# Reshaping a minibinder against GlmU

The target is GlmU from Actinomycetota, the bifunctional UDP-N-acetylglucosamine diphosphorylase/glucosamine-1-phosphate N-acetyltransferase that makes a precursor of the bacterial cell wall.

Target sequence: MNDRWQLALAERELRARINKQWLANGVTMVDPRQTFIDVTVQIGKDVTLLPGTILQGATVIGDNCEIGPNTRLIDTVVGSGSHVESTVARTSTIGKNAHVGPFANLEPRSSVADNAITSSFYDGQQ

Starting minibinder, 65 residues: ETLSLKELKNILLKAFEEAEKKDKDASIYSDPIREFAATSGDGEEAEKKLFEFYQAFLDFKRSKQ

A model of the two together, with the target as the first chain:
Amino acid sequence: MNDRWQLALAERELRARINKQWLANGVTMVDPRQTFIDVTVQIGKDVTLLPGTILQGATVIGDNCEIGPNTRLIDTVVGSGSHVESTVARTSTIGKNAHVGPFANLEPRSSVADNAITSSFYDGQQ
Amino acid sequence: ETLSLKELKNILLKAFEEAEKKDKDASIYSDPIREFAATSGDGEEAEKKLFEFYQAFLDFKRSKQ
């Protein structure tokens, strides 16, 4: 028996169970199989998650956000109404109604102001 | 394919046990794991405990990267 294969099947089922709860609570996912949400994450109402979205740790997503595609947020707070596309952010703060990405990199302790619109390939540093 | 809570529990426990063999620091997670392993059931409460255990597993794996 292939133990790595069994673990992958278990993680797939756990992901489906976690995502089912969020879908029932008003989160939209274009592809739940490509949406990865830690149990510790908090997500507001009317949020849309696009494929390849990874939300980890103490991440908090405000109401009415659109996150993704191909976006990884680790211990990051996103203010309401924001759009975060093709971005990696670690221990960062994104304000309300911000548009981040595509291809942004937010290093730890960086912030994006409310209503900001970043350039492509934006490199956010403390 | 659907896996029961018992199947999910057993697969995660096995993965944790393999990690324990290779890393003495894994023992700080072993008491919560053993208490989780002693739980039973298929209800909503058991699923919540499984999710908590899964998060602990992820935290452990990420701490070794």

The site on the target combines a helical stretch from D3 to Q21, the loop residues D38, V39 and T40, and Q56 on a strand. All structures and binding outcomes here are computed, not measured. Each variant is made from the best design so far, called the parent, and compared with it. Changes are always in the binder, and residues not marked as the target's are the binder's.

1. The variant changes L to M at position 5 in helix 1 and F to L at position 51 in helix 3. L5 grazes target R17, while F51 lies against target L14, R17, I18 and V39. The pair is predicted to strengthen binding, and the variant becomes the parent. M5 still grazes target R17, L51 keeps only target L14 and I18, and the backbone of L3 loses a hydrogen bond to target R17. These sparser contacts do not explain the gain.

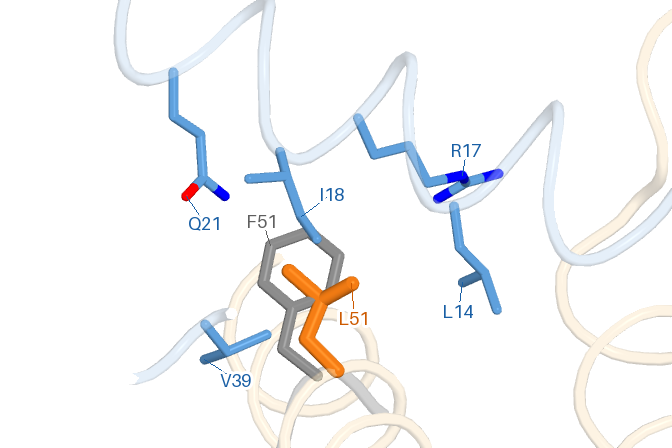
F to L at position 51 beside target L14, R17, I18 and V39, with the old side chain gray, the new one orange and target residues blue. Here and below, any dashes link polar atoms that lie close in one sampled model; the text goes by what most predictions agree on, which may be fewer bonds.

2. Four changes come together: M to R at position 5, I to T at 11, E to Y at 18 and L to I at 51. M5 skims target R17, I11 covers target Q6, L7 and A10, E18 sits near the like-charged target D3, and L51 meets target L14 and I18. The variant is predicted to bind much more weakly, so the parent stays. No reliable pose emerges, although polar threonine may be a poor partner for the nonpolar target L7 and A10.

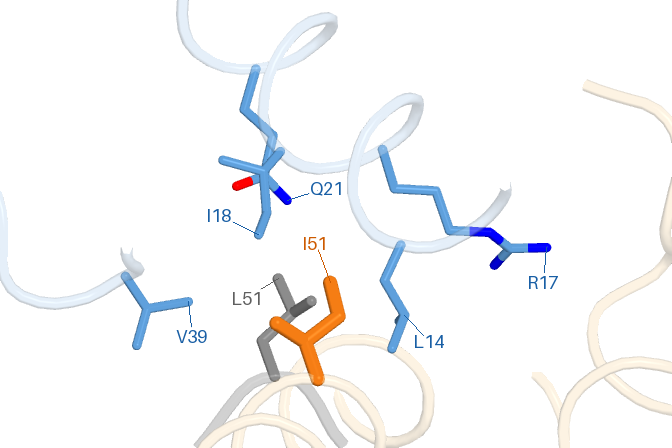
L to I at position 51, with target L14, R17, I18 and V39.

3. The changes are E to S at position 1, K to R at 14 and E to M at 20. E1 brushes target R12, K14 forms a salt bridge with target D3, and E20 has no lasting contact. Predicted to bind more tightly, this variant becomes the parent. R14 hydrogen-bonds to target Q6, while S1 and M20 have no steady partners. L12 and A15 gain contact with target L14 and L7 respectively, although L51 leaves target L14. E18 no longer sits near target D3, so less repulsion may contribute, but no single change can be credited.

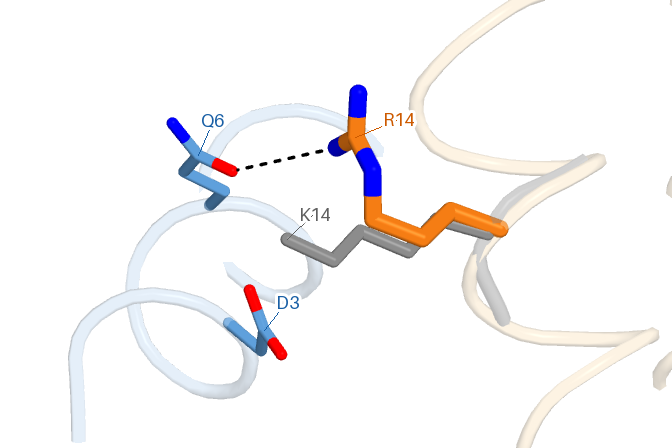
K to R at position 14, with target D3 and Q6.

4. Helix 3 receives L to N at position 58 and R to H at 62. L58 lightly touches target E11 and D38, while R62 forms a salt bridge with target D38 and rests against target Q56. The changes are predicted to weaken binding greatly and are dropped. N58 only grazes target E11, and H62 target Q56. Shorter, mostly uncharged histidine loses the salt bridge, and a new one between K61 and target E11 apparently cannot compensate.

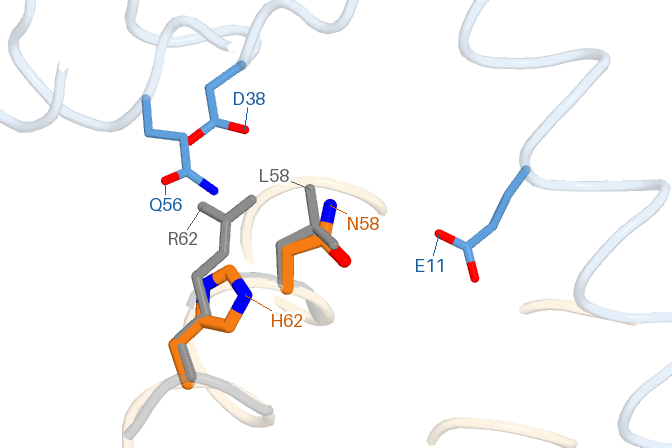
R to H at position 62 and L to N at 58, with target E11, D38 and Q56.

5. This variant changes L to I at position 51 and Q to Y at 55. L51 touches target I18, while Q55 lies against target T40 and hydrogen-bonds to target D38 and the backbone of target V39. It is predicted to bind much more weakly, and the parent stands. I51 contacts target R17 and I18, and Y55 contacts target I18, D38 and V39 without either hydrogen bond. Added bulk is probably a poor substitute for the glutamine amide.

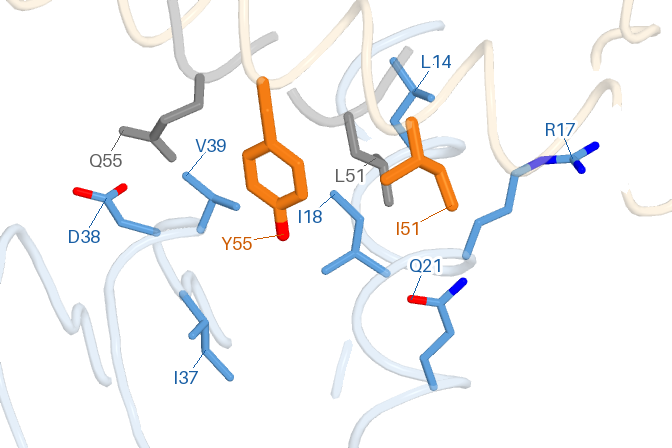
Q to Y at position 55 and L to I at 51, with target R17, I18, D38 and V39.

6. The changes are T to R at position 2, L to M at 8 and Q to H at 55. T2 skims target E13, L8 sits among target A10, E13, L14 and R17, and Q55 hydrogen-bonds to the target loop. Binding is predicted to weaken sharply, so none is kept. R2 remains peripheral, M8 loses target L14, and H55 touches target V39 and T40 without hydrogen bonds. Both the poorer packing and the missing bonds may matter.

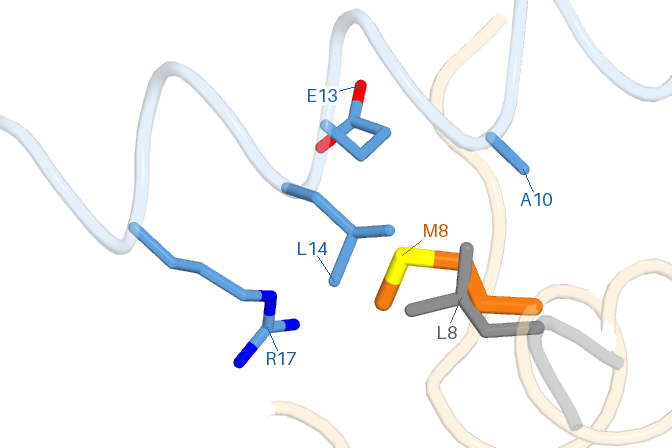
L to M at position 8, with target A10, E13, L14 and R17.

7. Helix 1 receives I to R at position 11 and L to Y at 12. I11 rests on target Q6 and A10, and L12 on target L14. The variant is predicted to bind far more weakly and is set aside. R11 hydrogen-bonds to target Q6, and Y12 spreads across target L7, A10, E11 and L14. However, R14 loses its bond to target Q6 and L8 loses target L14, suggesting that the larger residues displace their neighbors.

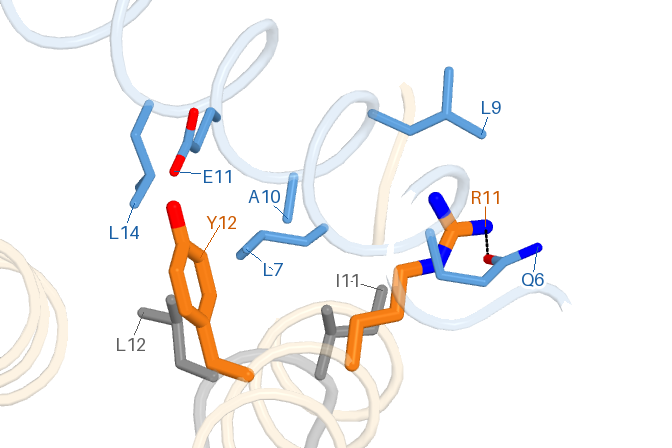
I to R at position 11 and L to Y at 12, with target Q6, L7, A10, E11 and L14.

8. The variant combines T to K at position 2, E to D at 47, L to F at 51 and L to K at 58. T2 brushes target E13, E47 forms a salt bridge with target R17, L51 meets target I18, and L58 grazes target E11 and D38. Predicted binding is about the same, and the parent remains. D47 keeps the bridge, F51 regains its broad contacts, and K58 pairs with target D38. These gains may be offset as L8 loses target L14 and R14 its bond to target Q6.

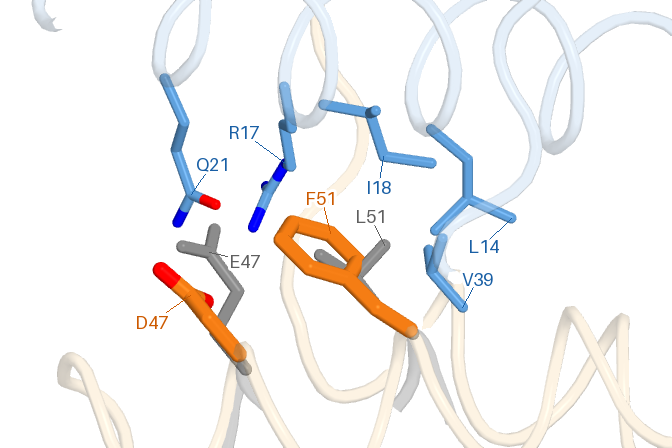
L to F at position 51 and E to D at 47, with target L14, R17, I18, Q21 and V39.

9. The changes are I to V at position 11, A to M at 15 and F to I at 57. I11 contacts target Q6 and A10, while A15 and F57 both touch target L7. Together the changes are predicted to weaken binding, and they are not kept. V11 and M15 both contact target L7, but I57 has no steady partner, so the loss of the aromatic ring's reach is a plausible cause.

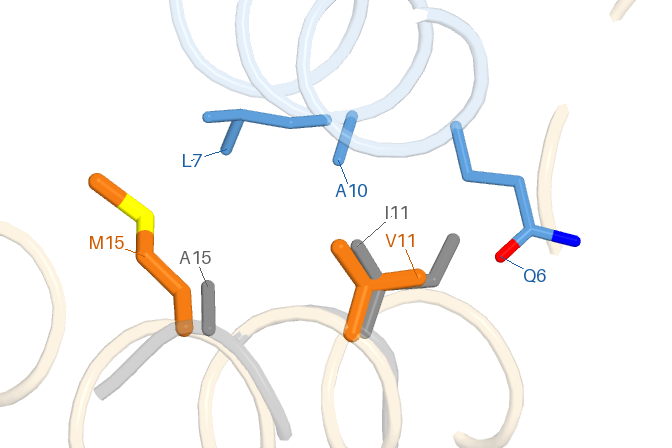
I to V at position 11 and A to M at 15, with target Q6, L7 and A10.

10. This variant changes L to R at position 3 and Y to T at 54. L3, in the opening loop, lies on target L9 and A10. Y54 rests against target E11 and L14 and hydrogen-bonds to that glutamate. The variant is predicted to bind much more weakly and is discarded. Its placement is uncertain, but threonine is probably too short to replace tyrosine, and arginine may suit the leucine's nonpolar patch poorly.

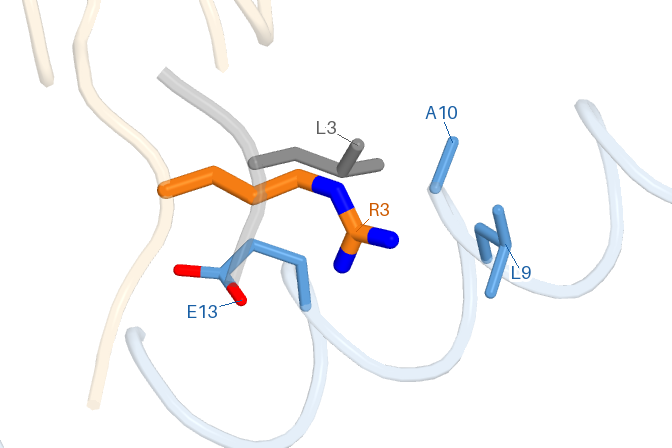
L to R at position 3, with target L9, A10 and E13.

11. Helix 3 receives E to S at position 47 and Y to L at 54. E47 pairs with target R17, and Y54 hydrogen-bonds to target E11 while touching target L14. The changes are predicted to weaken binding greatly, leaving the parent in place. There is no dependable pose to inspect. Serine lacks the charge and leucine the hydroxyl, so both polar links are presumably lost.

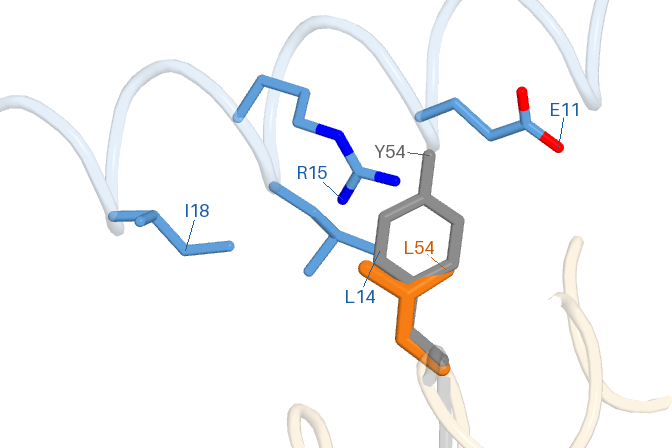
Y to L at position 54, with target E11, L14, R15 and I18.

12. The changes are I to Q at position 11, Y to N at 54 and L to Y at 58. I11 meets target Q6 and A10, Y54 engages target E11 and L14, and L58 skims target E11 and D38. Predicted to bind far more weakly, the variant is dropped. Q11 keeps the same partners, and Y58 grazes target D38. N54 still hydrogen-bonds to target E11 but no longer packs against it, hinting that the ring matters as well as the bond.

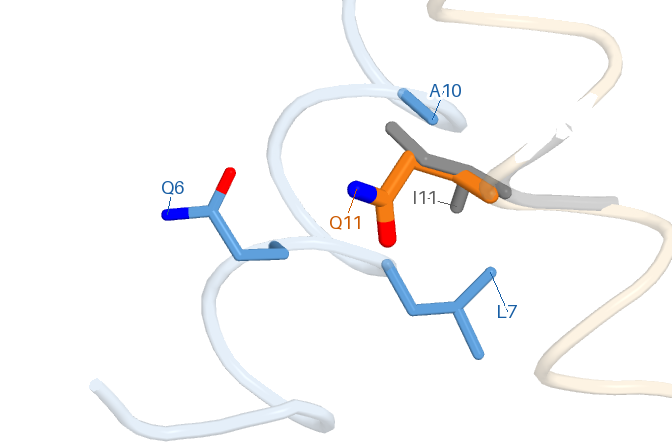
I to Q at position 11, with target Q6, L7 and A10.

13. The variant combines R to H at position 14, A to Y at 15, L to W at 50 and R to L at 62. R14 bonds to target Q6, A15 touches target L7, L50 touches target L14, and R62 engages target D38 and Q56. Binding is predicted to weaken sharply, and the parent stays. The complex cannot be modelled with confidence. Crowding by the large rings and loss of the salt bridge to target D38 are both possible causes.

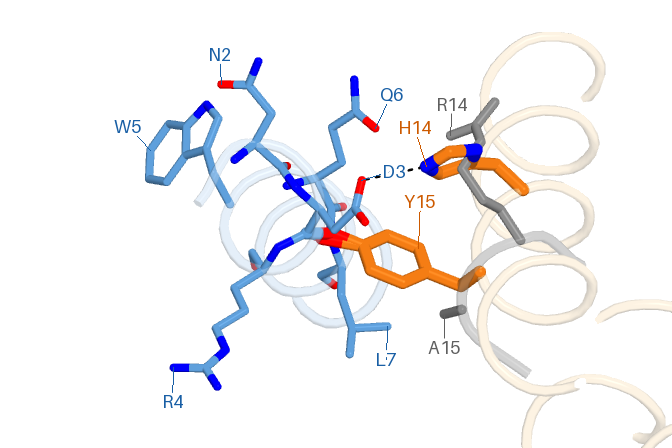
A to Y at position 15 and R to H at 14, with target D3, Q6 and L7.

14. The changes are L to A at position 3, L to F at 8 and Y to W at 54. L3 covers target L9 and A10, L8 nestles among target A10, E13, L14 and R17, and Y54 engages target E11 and L14. The variant is predicted to bind much more weakly and is not kept. Its pose is unreliable, but the larger aromatics may fit badly against the target helix, while alanine offers less surface.

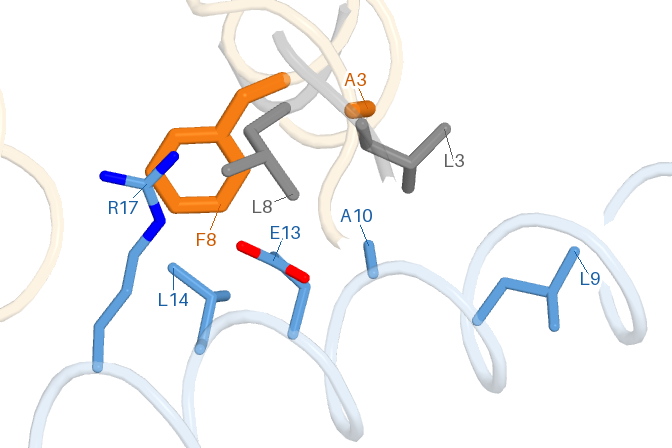
L to F at position 8 and L to A at 3, with the variant laid onto the parent's pose beside target L9, A10, E13, L14 and R17.

15. Helix 2 receives P to D at position 32 and A to K at 37, and helix 3 receives F to Y at 60 and K to R at 61. None of the old residues touches the target steadily. The changes are predicted to strengthen binding, and the variant becomes the parent. Only R61 gains a contact, a salt bridge with target E11. Arginine's long reach and broad charged group may explain the gain, though indirect effects of the other changes cannot be excluded.

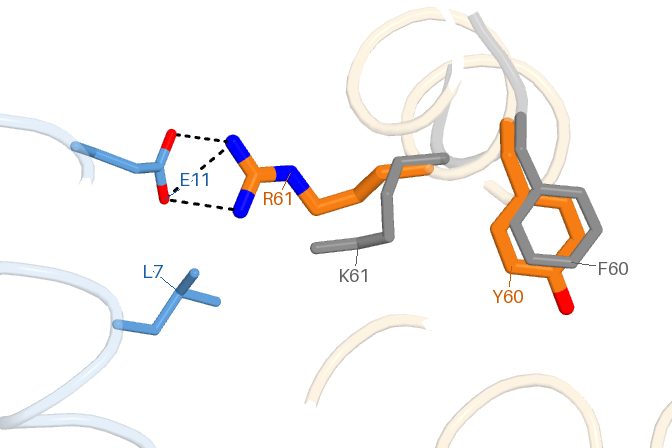
K to R at position 61 and F to Y at 60, with target L7 and E11.

16. The changes are L to W at position 8, A to I at 15 and Q to R at 55. L8 contacts target A10, E13, L14 and R17, A15 meets target L7, and Q55 bonds to target D38 and V39. The variant is predicted to bind far more weakly, so the parent stands. No trustworthy pose results. Every replacement is larger, which may keep the helices from seating against the target.

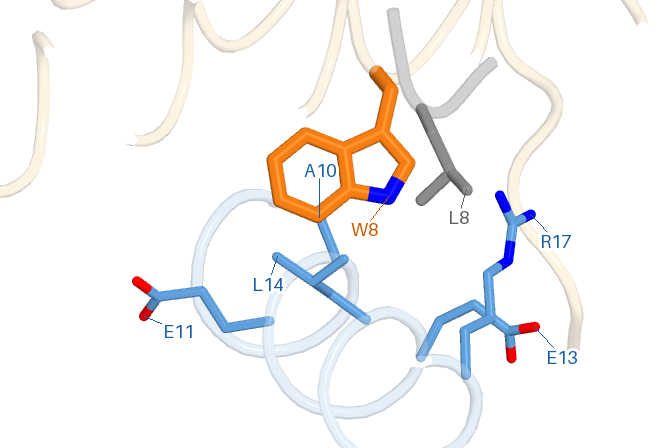
L to W at position 8, with target A10, E13, L14 and R17.

17. This variant changes S to Y at position 1 and A to V at 15. S1 grazes target E13, and A15 touches target L7. Predicted binding is essentially unchanged, and the parent is retained. Y1 merely brushes target R12. V15 keeps contact with target L7 while I11 loses it, suggesting that position 15 accepts a little extra bulk without benefit.

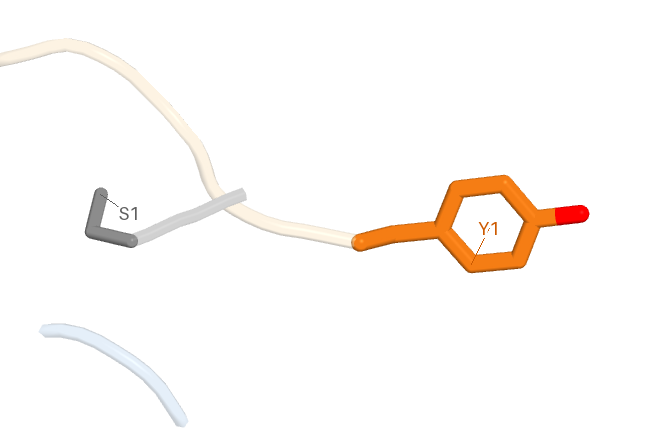
S to Y at position 1, with the parent laid onto the variant's pose and no target residue near enough to draw.

18. The changes are R to H at position 14 and Q to M at 55. In this parent, R14 forms a salt bridge with target D3, and Q55 hydrogen-bonds to target D38 and V39. The pair is predicted to weaken binding and is dropped. H14 hydrogen-bonds to target D3, and M55 lies against target V39 and T40. The lost salt bridge and lost bonds to the target loop may both contribute.

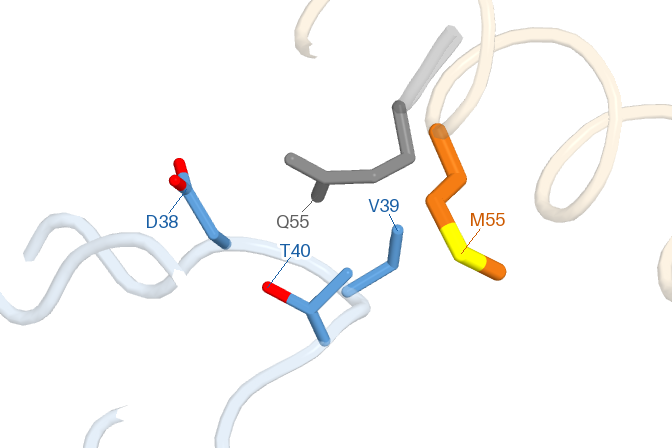
Q to M at position 55, with target D38, V39 and T40.

The best design is variant 15, which also carries the changes of variants 1 and 3. It is predicted to bind much more tightly than the starting design, and its interface is modelled with confidence.

Final sequence: STLSMKELKNILLRAFEEAMKKDKDASIYSDDIREFKATSGDGEEAEKKLLEFYQAFLDYRRSKQ

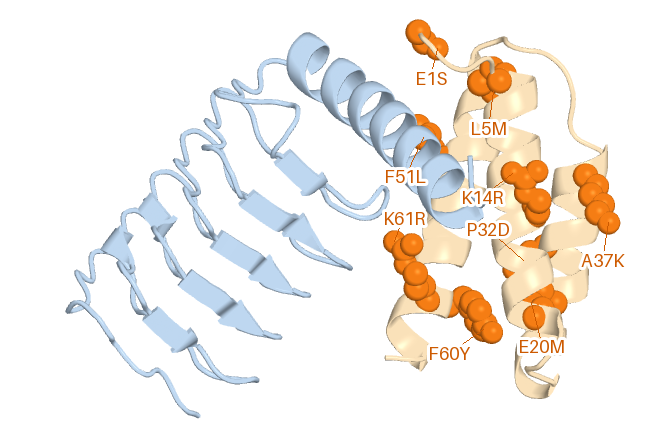
The whole final complex, with the target pale blue, the binder pale orange and side chains that differ from the start as orange spheres.

Against this target, the predictions favor moderately sized nonpolar side chains along the target helix. Binder L3, L8, I11, L12, L50 and L51 together cover target L7, L9, A10, L14 and I18. A small residue at position 15, alanine or valine, and aromatic F57 also meet target L7. Position 51 appears to accept leucine or phenylalanine.

Around this core, the predictions favor matched polar groups: tyrosine at 54 to pack against and hydrogen-bond to target E11, glutamine at 55 to bond to the target loop, and an acidic residue at 47 opposite target R17. Arginines at 14, 61 and 62 pair with target D3, E11 and D38 respectively.

The predictions disfavor every variant that replaces L8, I11, Y54, Q55 or R62, as well as those that put large rings at positions 12, 15 or 50. Because these changes always come with others, their individual costs are inferred. The pattern favors preserving the close fit and its hydrogen bonds over adding bulk for the sake of more contact.